Interviewer: The target is an ADP-ribose pyrophosphatase from Bacillota: MDLKEKKLTSTSIYKGKIIDVYKDTVLLPNGKTSTRELIRHCKASCILAFLDNGKVLMERQYRYPYDEVIYEFPAGKVDKGEDPIDAAKRELEEETGYLAKQIECIGLMYPSCAYTDEIIYLYVAHDLVKTKQHLDENENVEVLEMSLQEVFQLIQKNQLKDAKSLCALQFYFTKTNQIKI

The starting design is a 71-residue minibinder: RARMTKKELKRELLRRLAKTMPKEIIKALAGDDDDDMTDDDYATFADLVEFAFPGQLSAEDQEYAELLRRR

The two are predicted to dock like this:
């Protein structure tokens, strides 16, 4: 069964600083028409970064849509013309003051596939070198060094709610534990 | 094993896992030292090990994890 939908019309509703919102009409596989509300968003990178002592870099950041300070691994937007791996290195350094000398993609995820085309690339980083933090003037981030046991305790208490951080952790364990046939 | 302290059980489980699992993960799971870990901390460690290696622990490794969970 071909599940693909066909775009019939597309209407720009809002062009914002970080998102573009569209309302499309589509032809469904069953021959009926429907609407799709979608948000176009740039790519992002998220980094599970290990210090030499085995702790990971964690951040606390206020997320306006939830009116909540949350835990999340370092992450940021991929600039136009920038590769996601370069964005990962840059954002990690800018937000935490650590430069990763070893960094590897462990996958990607769709944070909200029903209405945005955002893709978040997931990285694991090692061999961190302390440099200098360079937050934007309007960014406020608290950087923490946490053991995996402390991170797991956050998960057990439902205090690590950020999807990309949970995905990065799960992908890291799954990928490093895969048995090749 | 039943006569081992929780600290000894954690060390032995990590030593056994280090034979087959990547050393970077074992280092991260070991964390800092064993000083001042409570019974609840050792139980959390056992749960973390099973979270990290789902379905991959031997029967013997699972016995160590179970002993770490007992109060």
């Amino acid at each position: 069964m071909d599940l693909k939908e066909k775009k019939l019309t597309s209407t720009s509703i809002y062009k914002g600083k970080i998102i573009d919102v569209y309302k499309d009409t589509v032809l469904l596989p069953n021959g009926k028409t429907s609407t799709r509300e979608l948000i176009r968003h740039c790519k992002a990178s998220c980094i599970l970064a290990f210090l030499d002592n085995g702790k990971v870099l964690m951040e606390r950041q206020y997320r306006y849509p939830y009116d909540e300070v949350i835990y999340e691994f370092p992450a940021g937007k991929v600039d136009k013309g920038e590769d996601p791996i370069d964005a990962a290195k840059r954002e990690l350094e800018e937000e935490t003051g650590y430069l990763a000398k070893q960094i590897e993609c462990i996958g990607l995820m769709y944070p909200s596939c029903a209405y945005t085309d955002e893709i978040i690339y997931l990285y694991v980083a090692h061999d961190l070198v302390k440099t200098k933090q360079h937050l934007d003037e309007n960014e406020n981030v608290e950087v923490l060094e946490m053991s995996l046991q402390e991170v797991f305790q956050l998960i057990q208490k439902n205090q690590l709610k950020d999807a990309k951080s949970l995905c990065a952790l799960q992908f890291y364990f799954t990928k490093t534990n895969q048995i090749k046939i | 094993r039943a006569r081992m302290t929780k600290k000894e059980l954690k060390r032995e489980l990590l030593r056994r896992l280090a034979k087959t699992m990547p050393k970077e993960i074992i280092k991260a799971l070991a964390g800092d030292d064993d000083d001042d870990m409570t019974d609840d901390d050792y139980a959390t460690f056992a749960d973390l090990v099973e979270f990290a290696f789902p379905g991959q622990l031997s029967a013997e490794d699972q016995e160590y994890a179970e002993l770490l969970r007992r109060r």

What does the site offer?

Designer: The target's helices present Leu148, Phe152, Ile155, Tyr172 and Phe173 among several glutamines. Its strands and loops add Phe50 and the polar Asp52, Asn53, Lys55 and His126. All structures and outcomes here are computed, not measured, with each mutation judged by how its predicted interface scores.

Interviewer: What does the binder's Leu48 to Gln do, in helix 3?

Designer: It is inferior by the score. An amide replaces a hydrocarbon side chain, but neither this variant nor the start is placed reliably on the target, so contacts cannot explain the loss.

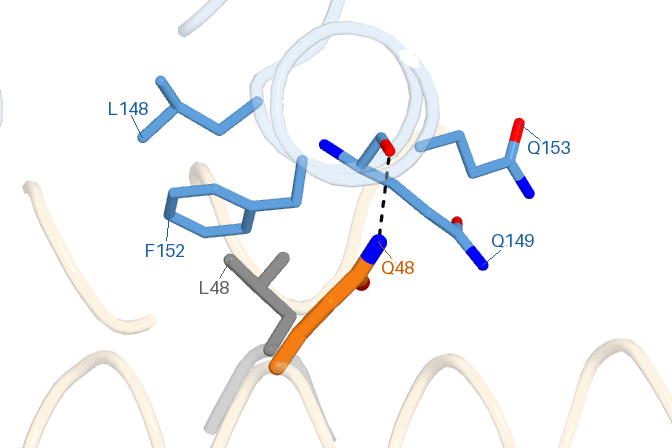
Binder Leu48 to Gln, with the old side chain gray, the new one orange, and target Leu148, Gln149 and Phe152 blue. Dashes in these pictures mark polar contacts in a single prediction; the text follows the consensus of the predictions, so the two can differ.

Interviewer: And Lys27 to Leu in helix 2, with Phe51 to Met and Ala52 to Val in helix 3?

Designer: Predicted binding is weaker. The binder loses a charge and an aromatic ring, and its position stays uncertain.

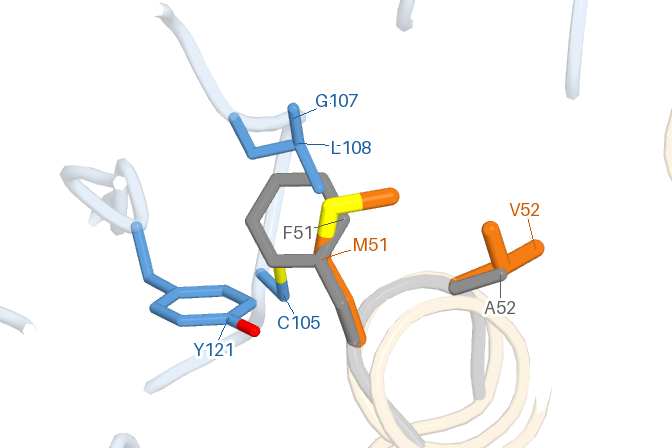
Phe51 to Met and Ala52 to Val near target Cys105, Leu108 and Tyr121, with the old binder overlaid on the new pose.

Interviewer: What about Lys27 to Arg alone?

Designer: It underperforms in silico, despite keeping the positive charge. There is no dependable arrangement to interpret.

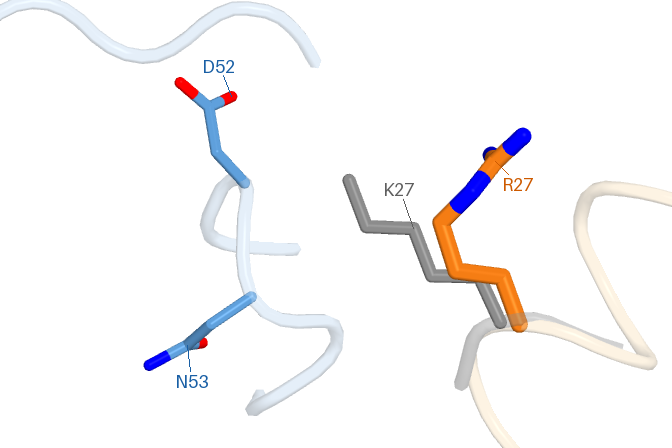
Lys27 to Arg beside target Asp52 and Asn53.

Interviewer: Glu24 to Asp, in helix 2?

Designer: The score is essentially unchanged. Shortening the acidic side chain leaves the placement unresolved, and the start remains the incumbent.

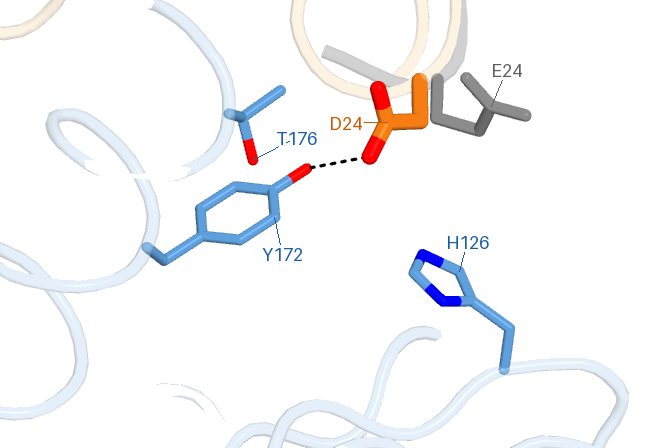
Glu24 to Asp with target His126, Tyr172 and Thr176.

Interviewer: How do Asp41 to Asn, Phe45 to Ala and Ala52 to Phe fare?

Designer: Together they are inferior by the score. Helix 3 loses a charge and has its aromatic bulk redistributed, without settling on the target.

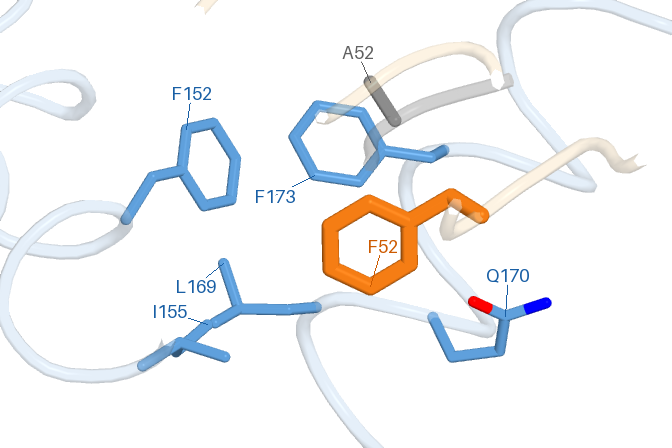
Ala52 to Phe near target Phe152, Ile155 and Phe173, with the old binder overlaid on the new pose.

Interviewer: And Glu24 to Tyr?

Designer: This variant underperforms the start in silico. A ring replaces the acid, but no trustworthy contacts show why that hurts.

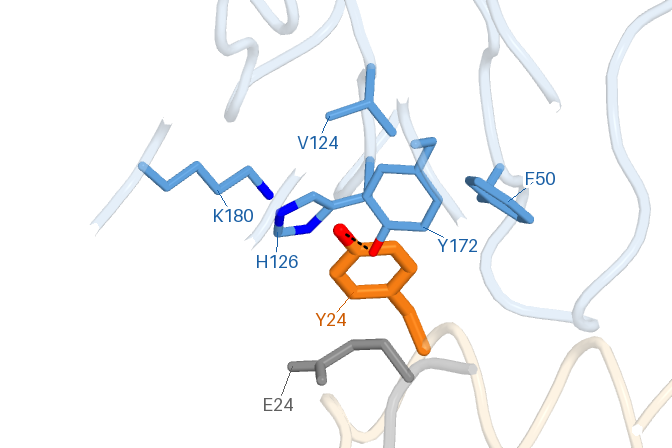
Glu24 to Tyr with target Phe50, His126 and Tyr172.

Interviewer: What about Ile25 to Met and Ala28 to Asn in helix 2, with Tyr42 to Phe in helix 3?

Designer: Predicted binding is far stronger, and this becomes the incumbent. The binder now has a defined position. Its Met25 rests against target Tyr172, Phe173 and Thr176, while its Asn28 meets target Phe50 and hydrogen bonds to His126 and Tyr172.

Flexible methionine plausibly fits around the rings, and asparagine's amide suits the polar groups of histidine and tyrosine. Binder Phe42 makes no consistent target contact, though it could act through the fold. The mutations arrive together, so none earns the credit alone.

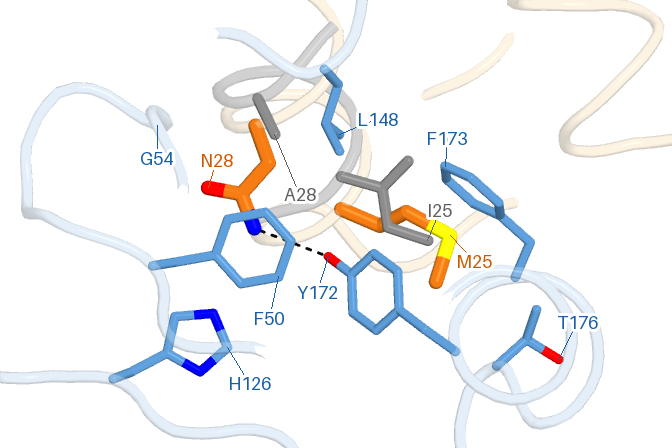
Ala28 to Asn and Ile25 to Met among target Phe50, His126, Tyr172 and Phe173.

Interviewer: And Ala2 to Glu near the binder's N terminus, with Met25 to Leu and Asn28 to Ala?

Designer: That is far inferior by the score, and the placement becomes unreliable. Ala2 has no regular target partner to lose. Alanine at 28 cannot make the amide's hydrogen bonds, and branched leucine may fit the rings less well than methionine. Either could contribute.

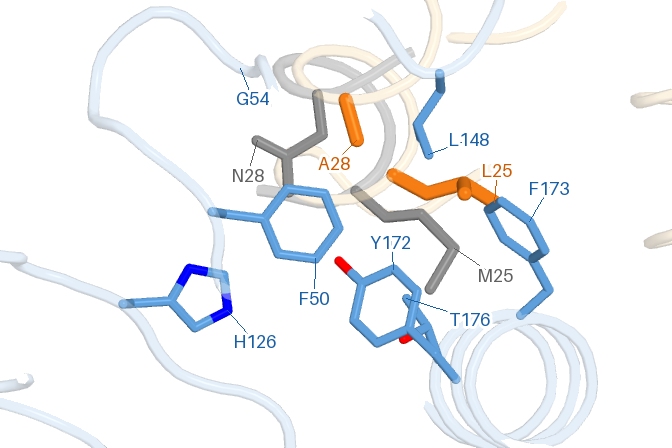
Asn28 to Ala and Met25 to Leu among target Phe50, His126, Tyr172 and Phe173.

Interviewer: Asp32 to Ala, in the loop after helix 2, with Phe51 to His?

Designer: The pair weakens predicted binding. Asp32 lies against target Asn53, which alanine only grazes. Phe51 contacts target Phe152, Ile155, Leu169 and Phe173, whereas histidine keeps just the phenylalanines, suggesting that a smaller, polar ring suits this hydrophobic patch poorly. Binder Leu29 also loses target Leu148, and a new hydrogen bond from binder Asp47 to target Gln156 evidently does not compensate.

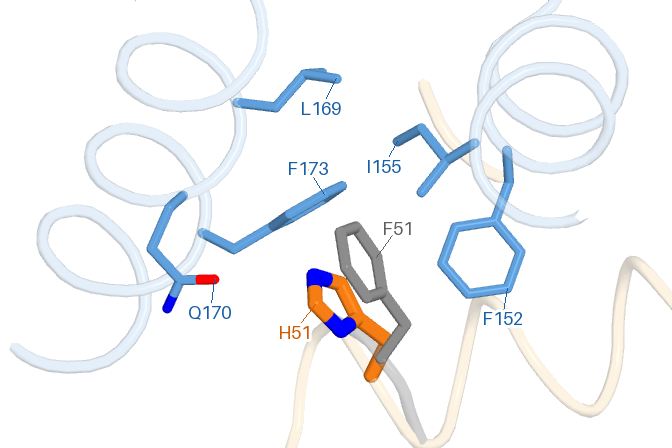
Phe51 to His with target Phe152, Ile155, Leu169 and Phe173.

Interviewer: What of Pro22 to Ser, in the loop before helix 2, with Asn28 to Ile?

Designer: It underperforms heavily in silico, with no clear docking position. Pro22 touches target Thr176 in the incumbent, and serine may loosen that loop. Isoleucine cannot reproduce Asn28's hydrogen bonds, which again hints that the amide matters.

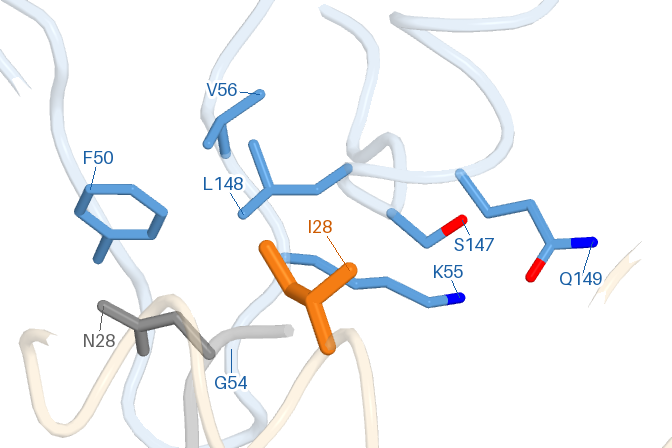
Asn28 to Ile near target Phe50, Gly54 and Leu148, with the variant overlaid on the earlier pose.

Interviewer: And Asp32 to Pro?

Designer: It is superior by the score and is carried forward. Residue 32 shifts its contact from target Asn53 to Lys55, while binder Phe51 gives up target Leu169. This gain belongs to proline alone. It may stiffen the aspartate-rich loop and offer a nonpolar surface to the lysine's hydrocarbon stem.

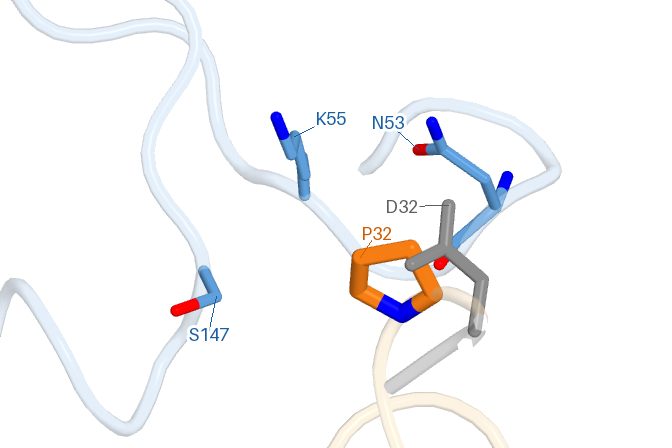
Asp32 to Pro with target Asn53, Lys55 and Ser147.

Interviewer: How about Met25 to Tyr, Asp41 to Ser and, in the loop after helix 3, Phe53 to Asn?

Designer: Predicted binding is much weaker, and the pose is uncertain. Tyrosine may be too bulky for Met25's place against the target's rings. The incumbent also has a backbone hydrogen bond from Asp41 to target Gln149, and Phe53 against target Asn177, so several contacts are at risk together.

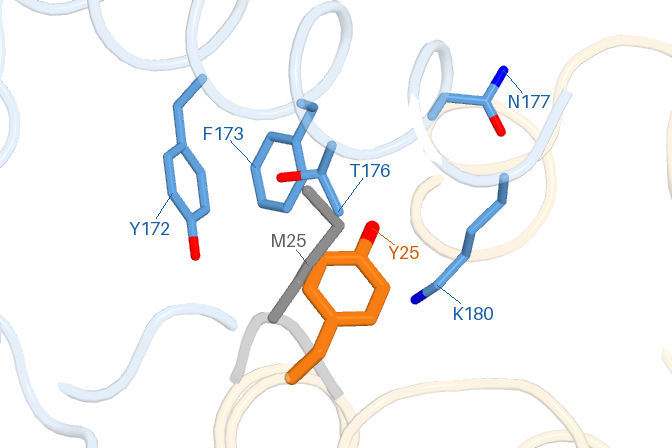
Met25 to Tyr with target Tyr172, Phe173 and Thr176.

Interviewer: Met37 to Leu, in the loop before helix 3, with Asp41 to Pro and Leu48 to Met?

Designer: By the score this is far inferior, and it has no settled placement. Met37 only brushes target Gln149, but Leu48 nestles against Leu148, Gln149 and Phe152, a fit methionine might disturb. Proline could also distort the backbone that bonds to Gln149. The effects cannot be separated.

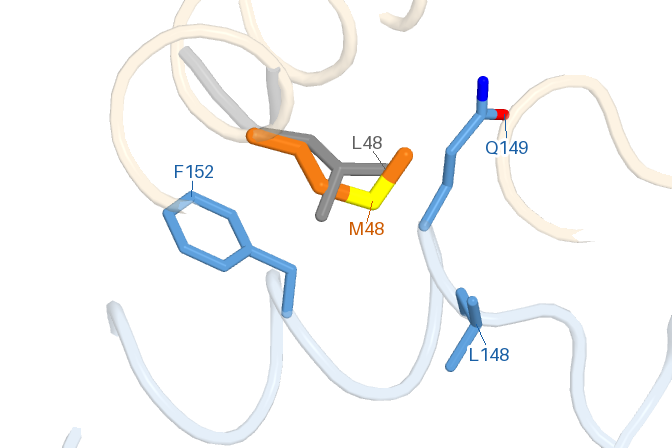
Leu48 to Met with target Leu148, Gln149 and Phe152.

Interviewer: What does Pro22 to Phe do?

Designer: It greatly weakens predicted binding and leaves the pose in doubt. Proline's contact with target Thr176 seems too modest to explain that. Since the serine variant also suffers, proline's backbone constraint may be what matters.

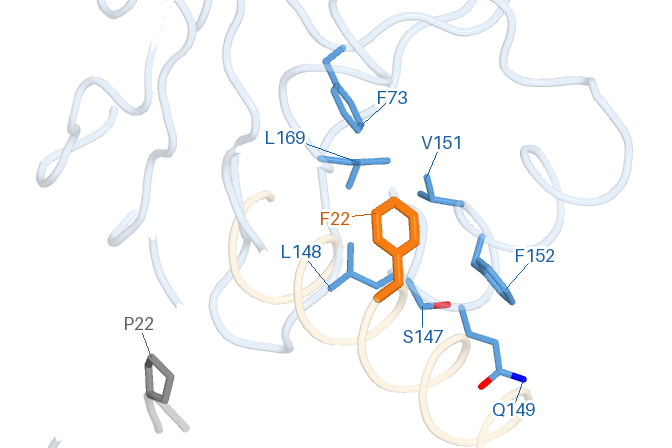
Pro22 to Phe near target Leu148, Gln149 and Phe152, with the variant overlaid on the earlier pose.

Interviewer: And Leu29 to Lys in helix 2, with Asp41 to Leu and Phe51 to Leu?

Designer: The variant underperforms by a wide margin in silico and cannot be placed reliably. Leu29 sits against target Leu148 and Phe173, probably a poor home for a charge. Leucine at 51 lacks the ring that meets target Phe152, Ile155 and Phe173, and replacing Asp41 may unsettle the beginning of helix 3.

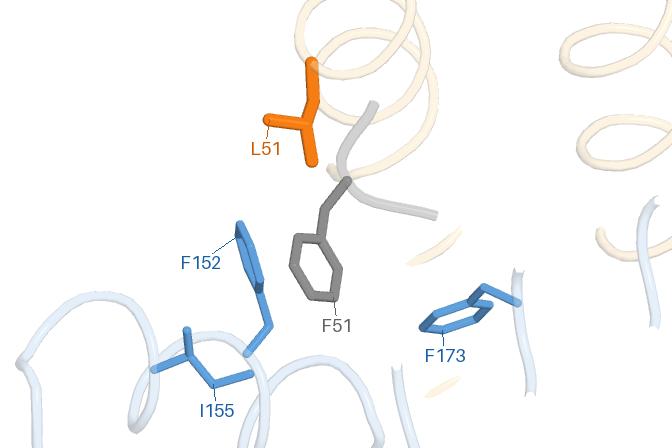
Phe51 to Leu near target Phe152, Ile155 and Phe173, with the variant overlaid on the earlier pose.

Interviewer: What about Leu9 to Ala in helix 1, with Met21 to Lys in the following loop?

Designer: Predicted binding is stronger, and both join the incumbent. Residue 9 has no persistent target contact before or after, and Lys21 loses methionine's faint touch on target Asn177. Binder Pro22 and Met25 also lose target Thr176. The contacts do not explain this gain.

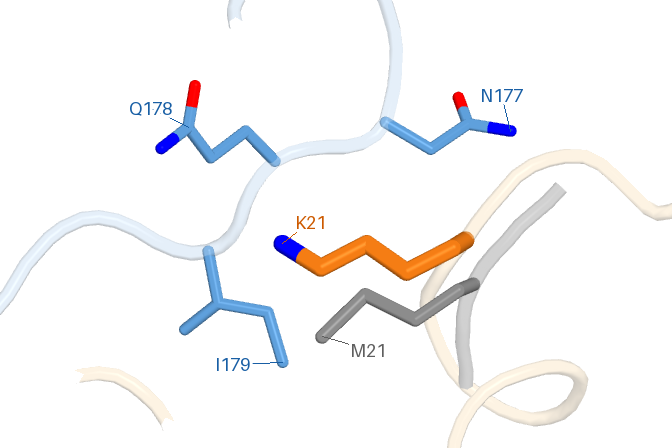
Met21 to Lys with target Asn177, Gln178 and Ile179.

Interviewer: Which design is best overall?

Designer: The one carrying Leu9 to Ala, Met21 to Lys, Ile25 to Met, Ala28 to Asn, Asp32 to Pro and Tyr42 to Phe. It far outperforms the start in silico, with a confidently predicted interface: RARMTKKEAKRELLRRLAKTKPKEMIKNLAGPDDDDMTDDDFATFADLVEFAFPGQLSAEDQEYAELLRRR

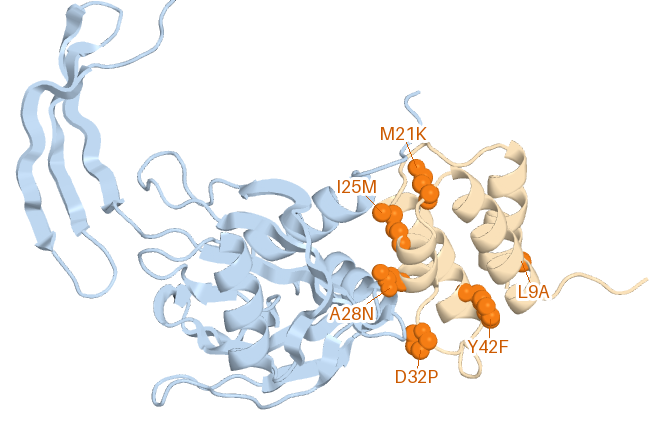
The whole final complex, with the target pale blue, the binder pale orange and side chains that differ from the start as orange spheres.

Interviewer: So what does this target want from a binder?

Designer: The predictions favor two helices covering its hydrophobic patch, with hydrogen bonds alongside. On binder helix 2, that means flexible Met25 against target Tyr172 and Phe173, nonpolar Leu29 against Phe173, and a small amide, Asn28, bonding to His126 and Tyr172. Binder Lys27 adds a hydrogen bond to the backbone of target Asp52.

On helix 3, they favor aromatic Phe51 against target Phe152, Ile155 and Phe173, and aliphatic Leu48 against Leu148, Gln149 and Phe152. Binder Thr44, Asp47, Ala52 and the adjoining Phe53 extend the cover over those phenylalanines, while Asp41's backbone bonds to target Gln149. In the binder's loops, single mutations support proline at 22 and 32.

They disfavor phenylalanine at 22. Removing the amide at 28, putting a charge at 29, or replacing Met25, Asp41 or Phe51 also looks risky, though those cautions rest on combined mutations.